Researcher: The surface this nanobody covers combines strands and a short helical stretch with several loops. It belongs to a DUF6993 domain-containing protein from Micromonosporaceae.

The target sequence is: MVADPTGPQAGALPNHAGNNGWKQRHELSAADQRTGQKLAAQIRPRLEALRAAGDFAPASTQRALLDLGIKADAIEVTAMRPPTGQETPPTGAVYAVHFANVGCVIGDVRPERVMVEITGSAAEFGCLEPFSH

The starting nanobody is: QVQLVESGGGLVQAGGSLRLSCAASGYTSSFRLMGWFRQAPGKEREGVAAMFTRSGTKLYADSVKGRFTISRDKGKNTVYLQMDSLKPEDTATYYCAAADSLFVSLGERHWGQGTQVTVSS

Backbone model:
């Protein structure tokens, strides 16, 4: 892997992890994979309830995660970013939950779906954003 | 600008102990996570331990649980890794890292230069 050309960029690259960084993620141990699956199973119903209610505010997603007992400093939720060349962000929220040393539960809450994905953190220390359209 | 400087590496016999330090300088108030990674020759970098900077909650790789302890000095922006019961497989370059955000695409990632730990049998 080329180390990266990725230094942080203002302007929010769609995939800042660099060309190779987005492909490289830490491998989760069997124990961490099981922990991630338990978290994902708890998270999905809460986020589906938000979607069913039409509630796509990032604060609502964050509250749902906090209500599961996930510590605040392990949670980050942000609005979706506008597609390249557009000003209006799509409706929805993108979230990450950091668990274990290198574990991430990531996804989004959008009018058309809820995504919940378990993955290892990126080689650059942190969670990659989920793929979205 | 942020700098992370590791120290405390060296050569130690199996069963021994070392304490690594990571001193952070610059604009450190935005850090969400600090942690330790290691890389042995021919292997990918792996996570060892991490700490959420506000709560102090600590996270460990399974391979080091019970042997390594991450801690923080509240009066200084310094994170430590106490390594006990060292094994030859702990031999690696150890890197300190800090992150401003849980998302790689947001905020900045900072890495130290690394310090060598060699555990002989």
């Amino acid at each position: 892997m080329v180390a990266d050309p990725t230094g942080p960029q203002a302007g929010a690259l769609p995939n800042h992890a660099g060309n190779n960084g987005w492909k490289q993620r830490h491998e989760l141990s069997a124990a961490d994979q099981r922990t991630g699956q338990k978290l994902a199973a708890q998270i999905r119903p809460r986020l589906e309830a938000l979607r069913a209610a039409g509630d796509f505010a990032p604060a609502s997603t964050q509250r749902a995660l906090l209500d599961l007992g996930i510590k605040a400093d392990a949670i980050e939720v942000t609005a979706m970013r506008p597609p390249t060349g557009q000003e209006t962000p799509p409706t929805g929220a993108v979230y990450a939950v950091h668990f274990a040393n290198v574990g991430c539960v990531i996804g989004d809450v959008r009018p058309e779906r809820v995504m919940v994905e378990i993955t290892g953190s990126a080689a650059e220390f942190g969670c990659l954003e989920p793929f979205s359209h | 600008q942020v700098q992370l400087v590791e120290s405390g590496g060296g050569l130690v016999q199996a069963g021994g102990s070392l304490r690594l330090s990571c001193a952070a300088s610059g604009y450190t108030s935005s850090f969400r996570l600090m942690g330790w990674f290691r890389q042995a020759p021919g292997k990918e970098r792996e996570g060892v331990a991490a700490m959420f900077t506000r709560s102090g909650t600590k996270l460990y790789a399974d391979s080091v649980k019970g042997r390594f302890t991450i801690s923080r000095d509240k009066g200084k922006n310094t994170v430590y890794l106490q390594m006990d019961s060292l094994k030859p497989e702990d031999t690696a370059t150890y890197y300190c890292a800090a992150a401003d955000s849980l998302f790689v695409s947001l905020g900045e990632r900072h890495w130290g230069q690394g310090t060598q730990v060699t555990v002989s049998s």

Numbering runs sequentially along each chain, with no antibody scheme. How do the two meet?

Modeller: Every structure and binding effect here is a computed prediction, and none is measured. The binder's CDR3 loop lies between the target's Glu76 strand and its Glu124 to Glu129 loop. Target Phe125 is surrounded by binder Leu33, Phe37, Ala97, Ala99 and Arg109. CDR2 covers target Asp73, Ala74, His98, Ala100 and Asn101, while Arg32 of CDR1 forms a salt bridge with target Glu76.

Researcher: What does L33M, in CDR1, do?

Modeller: Predicted binding is essentially unchanged. Leucine rests against the ring of target Phe125, and methionine does the same. Both are nonpolar and similar in size, which probably lets one stand in for the other. The starting design remains the parent sequence, meaning the best so far, against which each candidate is compared.

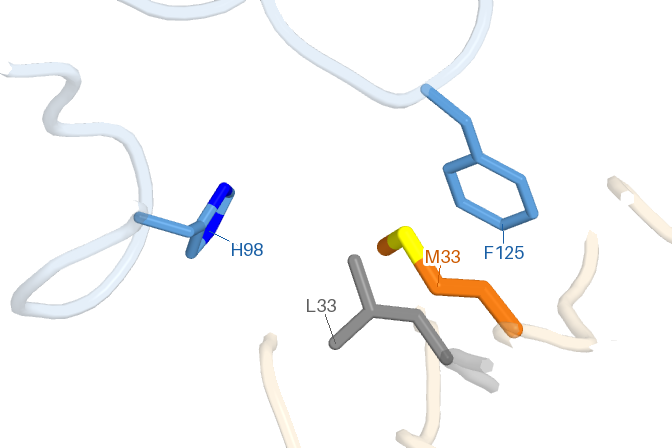
Mutation L33M near target His98 and Phe125, with the old side chain gray, the new one orange and target residues blue. In every panel, a dashed line is a polar contact in that particular model; some don't hold up in repeat predictions, and the text doesn't count them.

Researcher: And E108L, in CDR3?

Modeller: That candidate is predicted to bind much more weakly. Binder Glu108 has no consistent contact with the target, and the leucine version cannot be placed reliably, so contacts do not explain the loss. The glutamate might help CDR3 hold its shape, but that is conjecture. Glu108 stays.

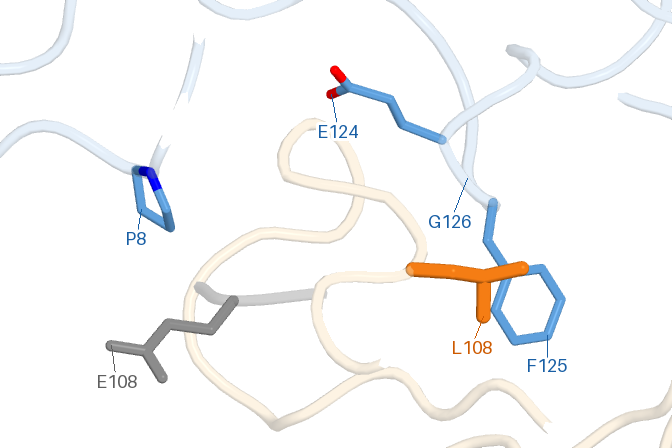
Mutation E108L, overlaid on the parent sequence's pose, with target Pro8, Glu124, Phe125 and Gly126.

Researcher: What about R109N, next door?

Modeller: Predicted binding is far weaker. Binder Arg109 lies against target Phe125 and hydrogen bonds to its backbone. With asparagine, the arrangement of the complex is uncertain. Asparagine can donate hydrogen bonds too, but is probably too short to reach that backbone while covering the ring. The arginine is kept.

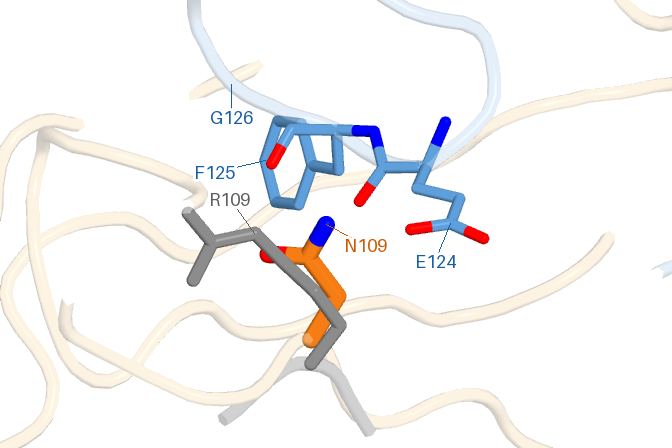
Mutation R109N, overlaid on the parent sequence's pose, with target Glu124, Phe125 and Gly126.

Researcher: Back in CDR1, how does L33R fare?

Modeller: It is predicted to bind much more weakly. Leucine offers target Phe125 a nonpolar surface, and with arginine no dependable binding position emerges. Since methionine is tolerated, the likely trouble is a longer, charged side chain in a snug hydrophobic site, where shedding water is costly. Leu33 stays.

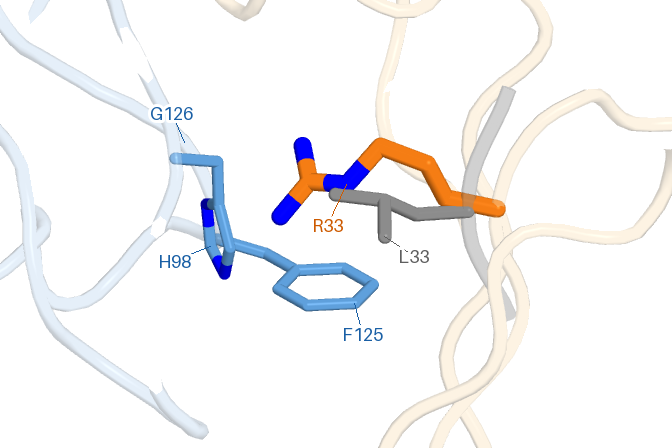
Mutation L33R, overlaid on the parent sequence's pose, with target His98, Phe125 and Gly126.

Researcher: What happens with F52W, in CDR2?

Modeller: Predicted binding is weaker. Binder Phe52 sits against target Asp73, Ala74 and His98, bridging the helical stretch and a strand. The tryptophan candidate's placement is too uncertain to read contacts from, though its larger ring system may not fit that space. The mutation is dropped.

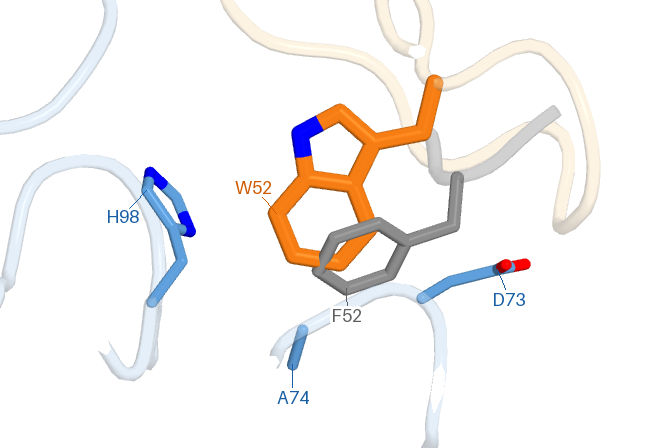
Mutation F52W with target Asp73, Ala74 and His98.

Researcher: And V104P, in CDR3?

Modeller: This one is predicted to bind far more weakly. Binder Val104 touches target Gly126 and Leu128, and its backbone hydrogen bonds with that of target Cys127. The proline version has no trustworthy placement. Proline lacks an amide hydrogen and restricts the backbone, so it plausibly disrupts this pairing of loops. Val104 is retained.

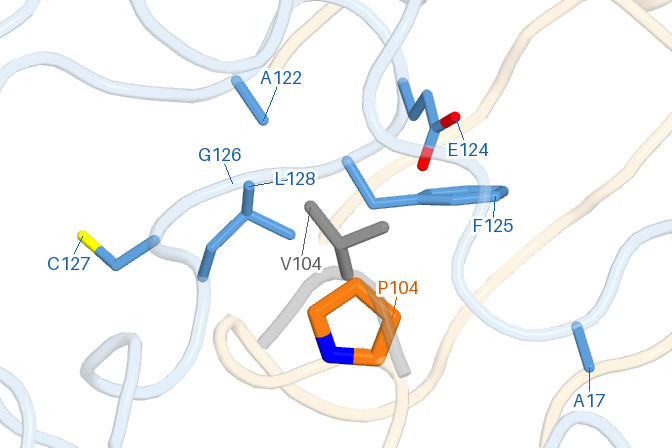
Mutation V104P with target Ala17, Ala122 and Glu124 through Leu128.

Researcher: What does L59M do in CDR2?

Modeller: The candidate is predicted to bind more tightly. Leucine contacts target Ala100 and Asn101, and methionine keeps these while also reaching target His98. Its flexible, unbranched chain seems to follow this surface better. Elsewhere, binder Val104 gains contact with target Glu124. L59M joins the parent sequence.

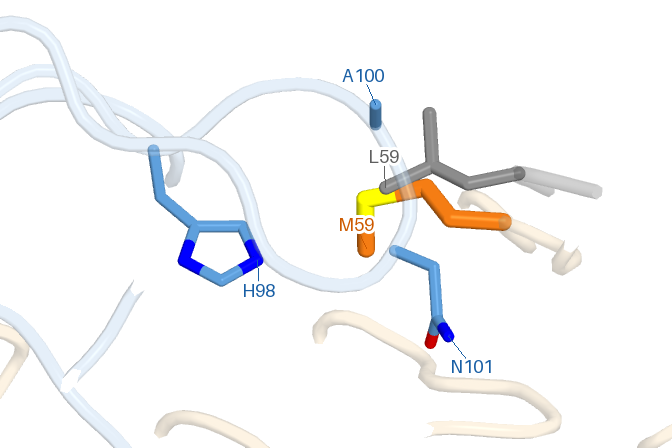
Mutation L59M with target His98, Ala100 and Asn101.

Researcher: On that background, what about F52Y?

Modeller: Predicted binding is much weaker. Tyrosine still touches target His98 and adds a hydrogen bond to it, but loses phenylalanine's contacts with target Asp73 and Ala74. The binder shifts, and its Val104 leaves target Glu124. Together with tryptophan, this suggests little room for anything larger than phenylalanine, even when the extra group finds a partner. Phe52 stays.

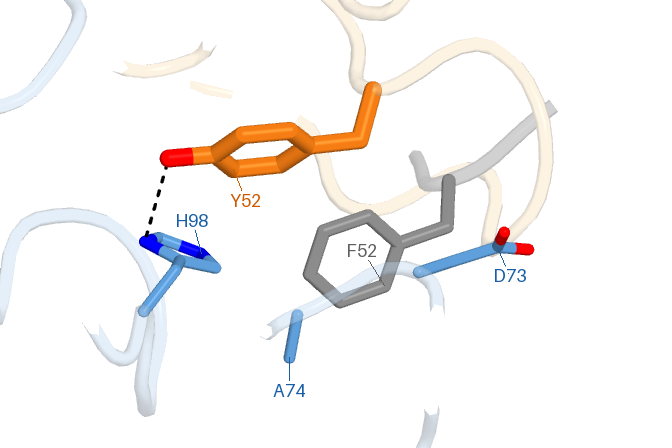
Mutation F52Y with target Asp73, Ala74 and His98.

Researcher: How about A50V, also in CDR2?

Modeller: Predicted binding is stronger. Binder Ala50 makes a backbone hydrogen bond to target Asn101, whereas valine instead presses against target Phe125. Its extra methyl groups probably fill spare room beside that ring, extending the nonpolar enclosure. The parent sequence now carries A50V+L59M.

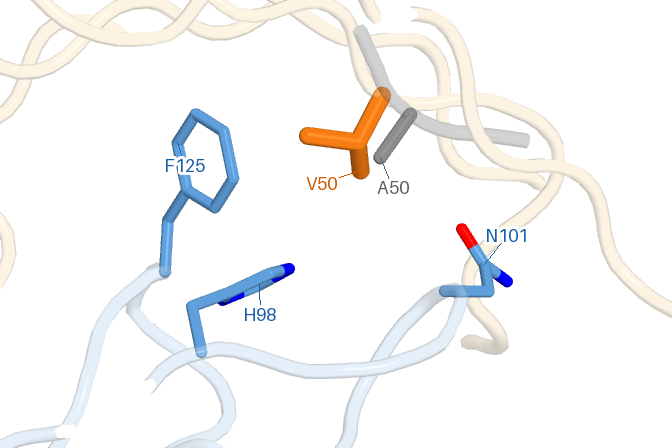
Mutation A50V with target His98, Asn101 and Phe125.

Researcher: What comes of L106R, in CDR3?

Modeller: It is predicted to bind more tightly. Leucine only grazes target Glu76 and Arg81. Arginine lies along target Thr78, Arg81 and Glu129, hydrogen bonds to Thr78 and the backbone of Ala79, and forms a salt bridge with Glu129. Binder Ser105 also gains a backbone hydrogen bond to target Arg81, while binder Val104 loses its packing against target Cys127. The new polar contacts apparently outweigh that loss and the nearby positive charge of Arg81. The parent sequence becomes A50V+L59M+L106R.

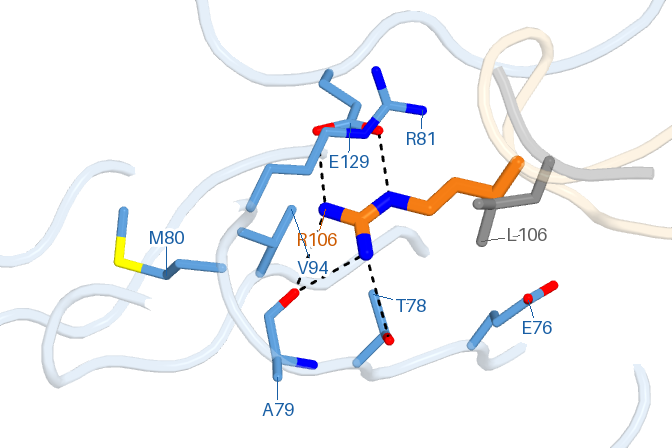
Mutation L106R with target Glu76, Thr78, Ala79, Arg81 and Glu129.

Researcher: And S105F, beside it?

Modeller: Here predicted binding is weaker. Phenylalanine keeps the backbone hydrogen bond to target Arg81, but trades serine's hydrogen bond to target Glu129 for contact with target Trp22 and Leu128. Binder Val104 and Arg109 also stop touching target Glu124, which gains a salt bridge with binder Arg45. The added nonpolar contact seems not to repay what is lost, so Ser105 stays.

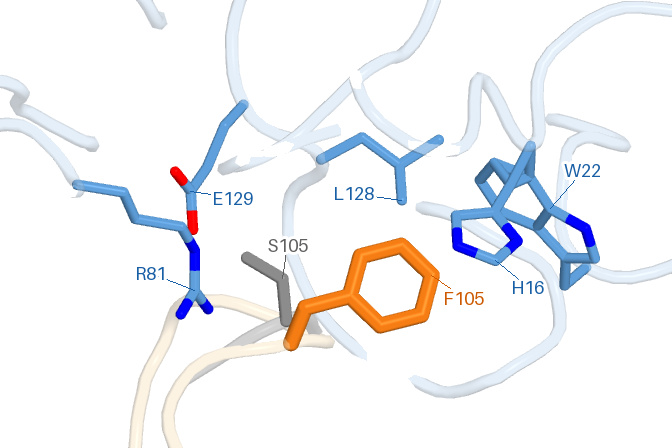
Mutation S105F with target His16, Trp22, Arg81, Leu128 and Glu129.

Researcher: What about R54A, in CDR2?

Modeller: That candidate is predicted to bind about as tightly as the parent sequence. Arginine and alanine alike only brush target Asp73, so the opposite charges of arginine and aspartate appear to contribute little here. The mutation is not carried forward.

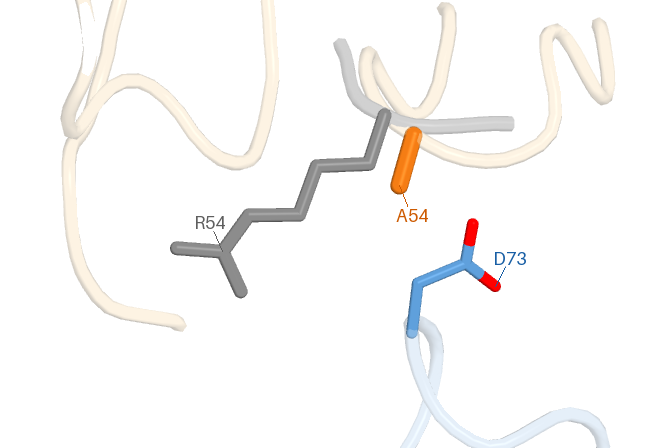
Mutation R54A with target Asp73.

Researcher: How does R106Y fare in CDR3?

Modeller: Predicted binding is far weaker. Tyrosine still lies against target Thr78 and Arg81, but the hydrogen bonds to target Thr78 and Ala79 are gone, as is the salt bridge with Glu129. This suggests that arginine's value lies in its charge and hydrogen bonding more than its bulk. Arg106 is kept.

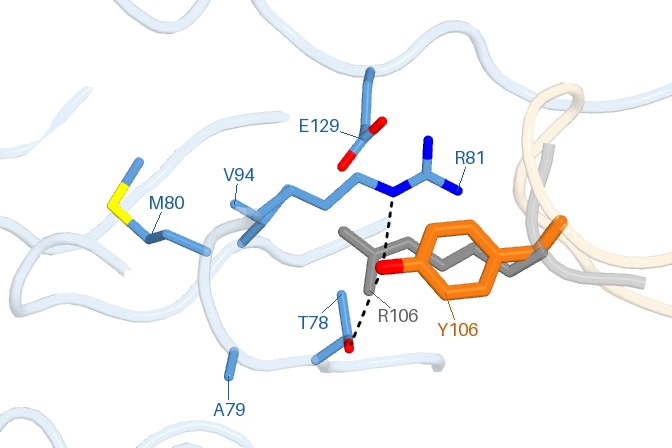
Mutation R106Y with target Thr78, Ala79, Arg81 and Glu129.

Researcher: And S55A, in CDR2?

Modeller: It is predicted to bind more weakly. Binder Ser55 hydrogen bonds to target Asp73 through both backbone and side chain, and alanine keeps only the backbone bond. The hydroxyl, a good donor to a carboxylate, is the likely difference. Ser55 stays.

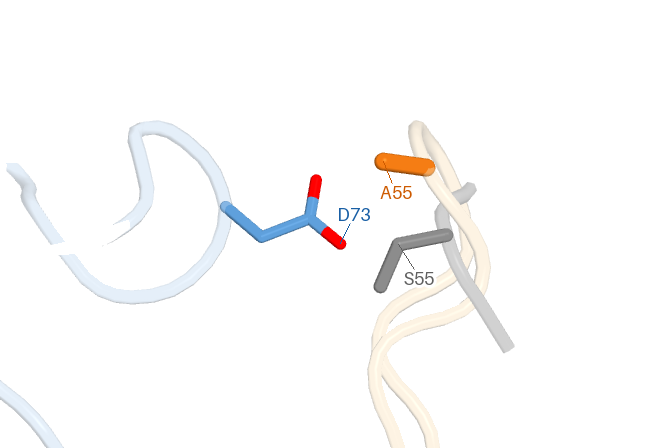
Mutation S55A with target Asp73.

Researcher: What does L33F do in CDR1?

Modeller: Predicted binding becomes much weaker. Phenylalanine touches target Phe125 as leucine does, but the binder moves. Its Arg32 loses the salt bridge with target Glu76, its Phe37 leaves target His26, and its Gly47 loses a backbone hydrogen bond to target Asn101. The rigid ring probably crowds a site that accommodates leucine or methionine. The mutation is dropped.

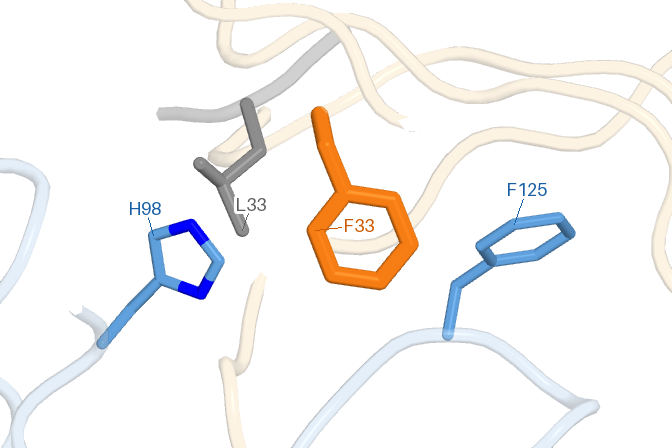
Mutation L33F with target His98 and Phe125.

Researcher: Which design comes out best overall?

Modeller: A50V+L59M+L106R, which is predicted to bind far more tightly than the starting nanobody, with a confidently modelled interface.

Its sequence is: QVQLVESGGGLVQAGGSLRLSCAASGYTSSFRLMGWFRQAPGKEREGVAVMFTRSGTKMYADSVKGRFTISRDKGKNTVYLQMDSLKPEDTATYYCAAADSLFVSRGERHWGQGTQVTVSS

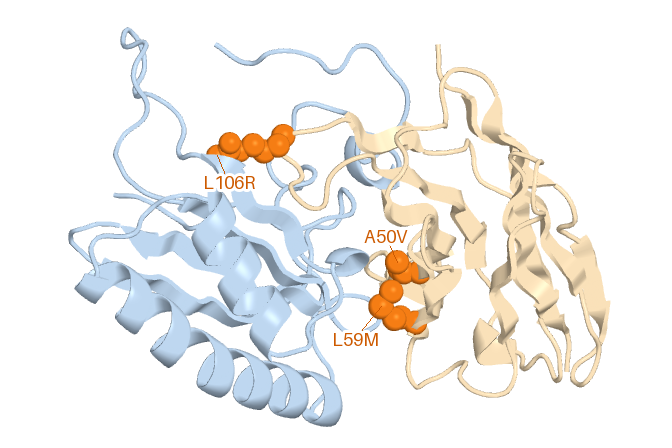
The whole final complex, with the target pale blue, the binder pale orange and the side chains of A50V+L59M+L106R as orange spheres.

Researcher: So what does this target want from a binder?

Modeller: The predictions favor a close nonpolar enclosure for target Phe125, built from binder Val50, Phe37, Ala97, Ala99 and leucine or methionine at 33, with Arg109 reaching the target backbone. Around target His98, they favor phenylalanine at binder position 52 and methionine at 59.

The acidic residues call for polar partners: binder Ser55 for target Asp73, and binder Ser105 and Arg106 for target Glu129. Binder Arg32 and Ser101 serve target Glu76, though no candidate varies them. The binder's Leu102, Phe103 and Val104 supply broad packing, with Leu102 and Val104 pairing backbone to backbone with target Cys127.

On the binder, the predictions argue against arginine or phenylalanine at 33, larger aromatics at 52, proline at 104, asparagine at 109, and giving up the polar contacts at 55, 105 or 106. They also favor keeping Glu108 over leucine, so a residue without a steady target contact is not necessarily free to change.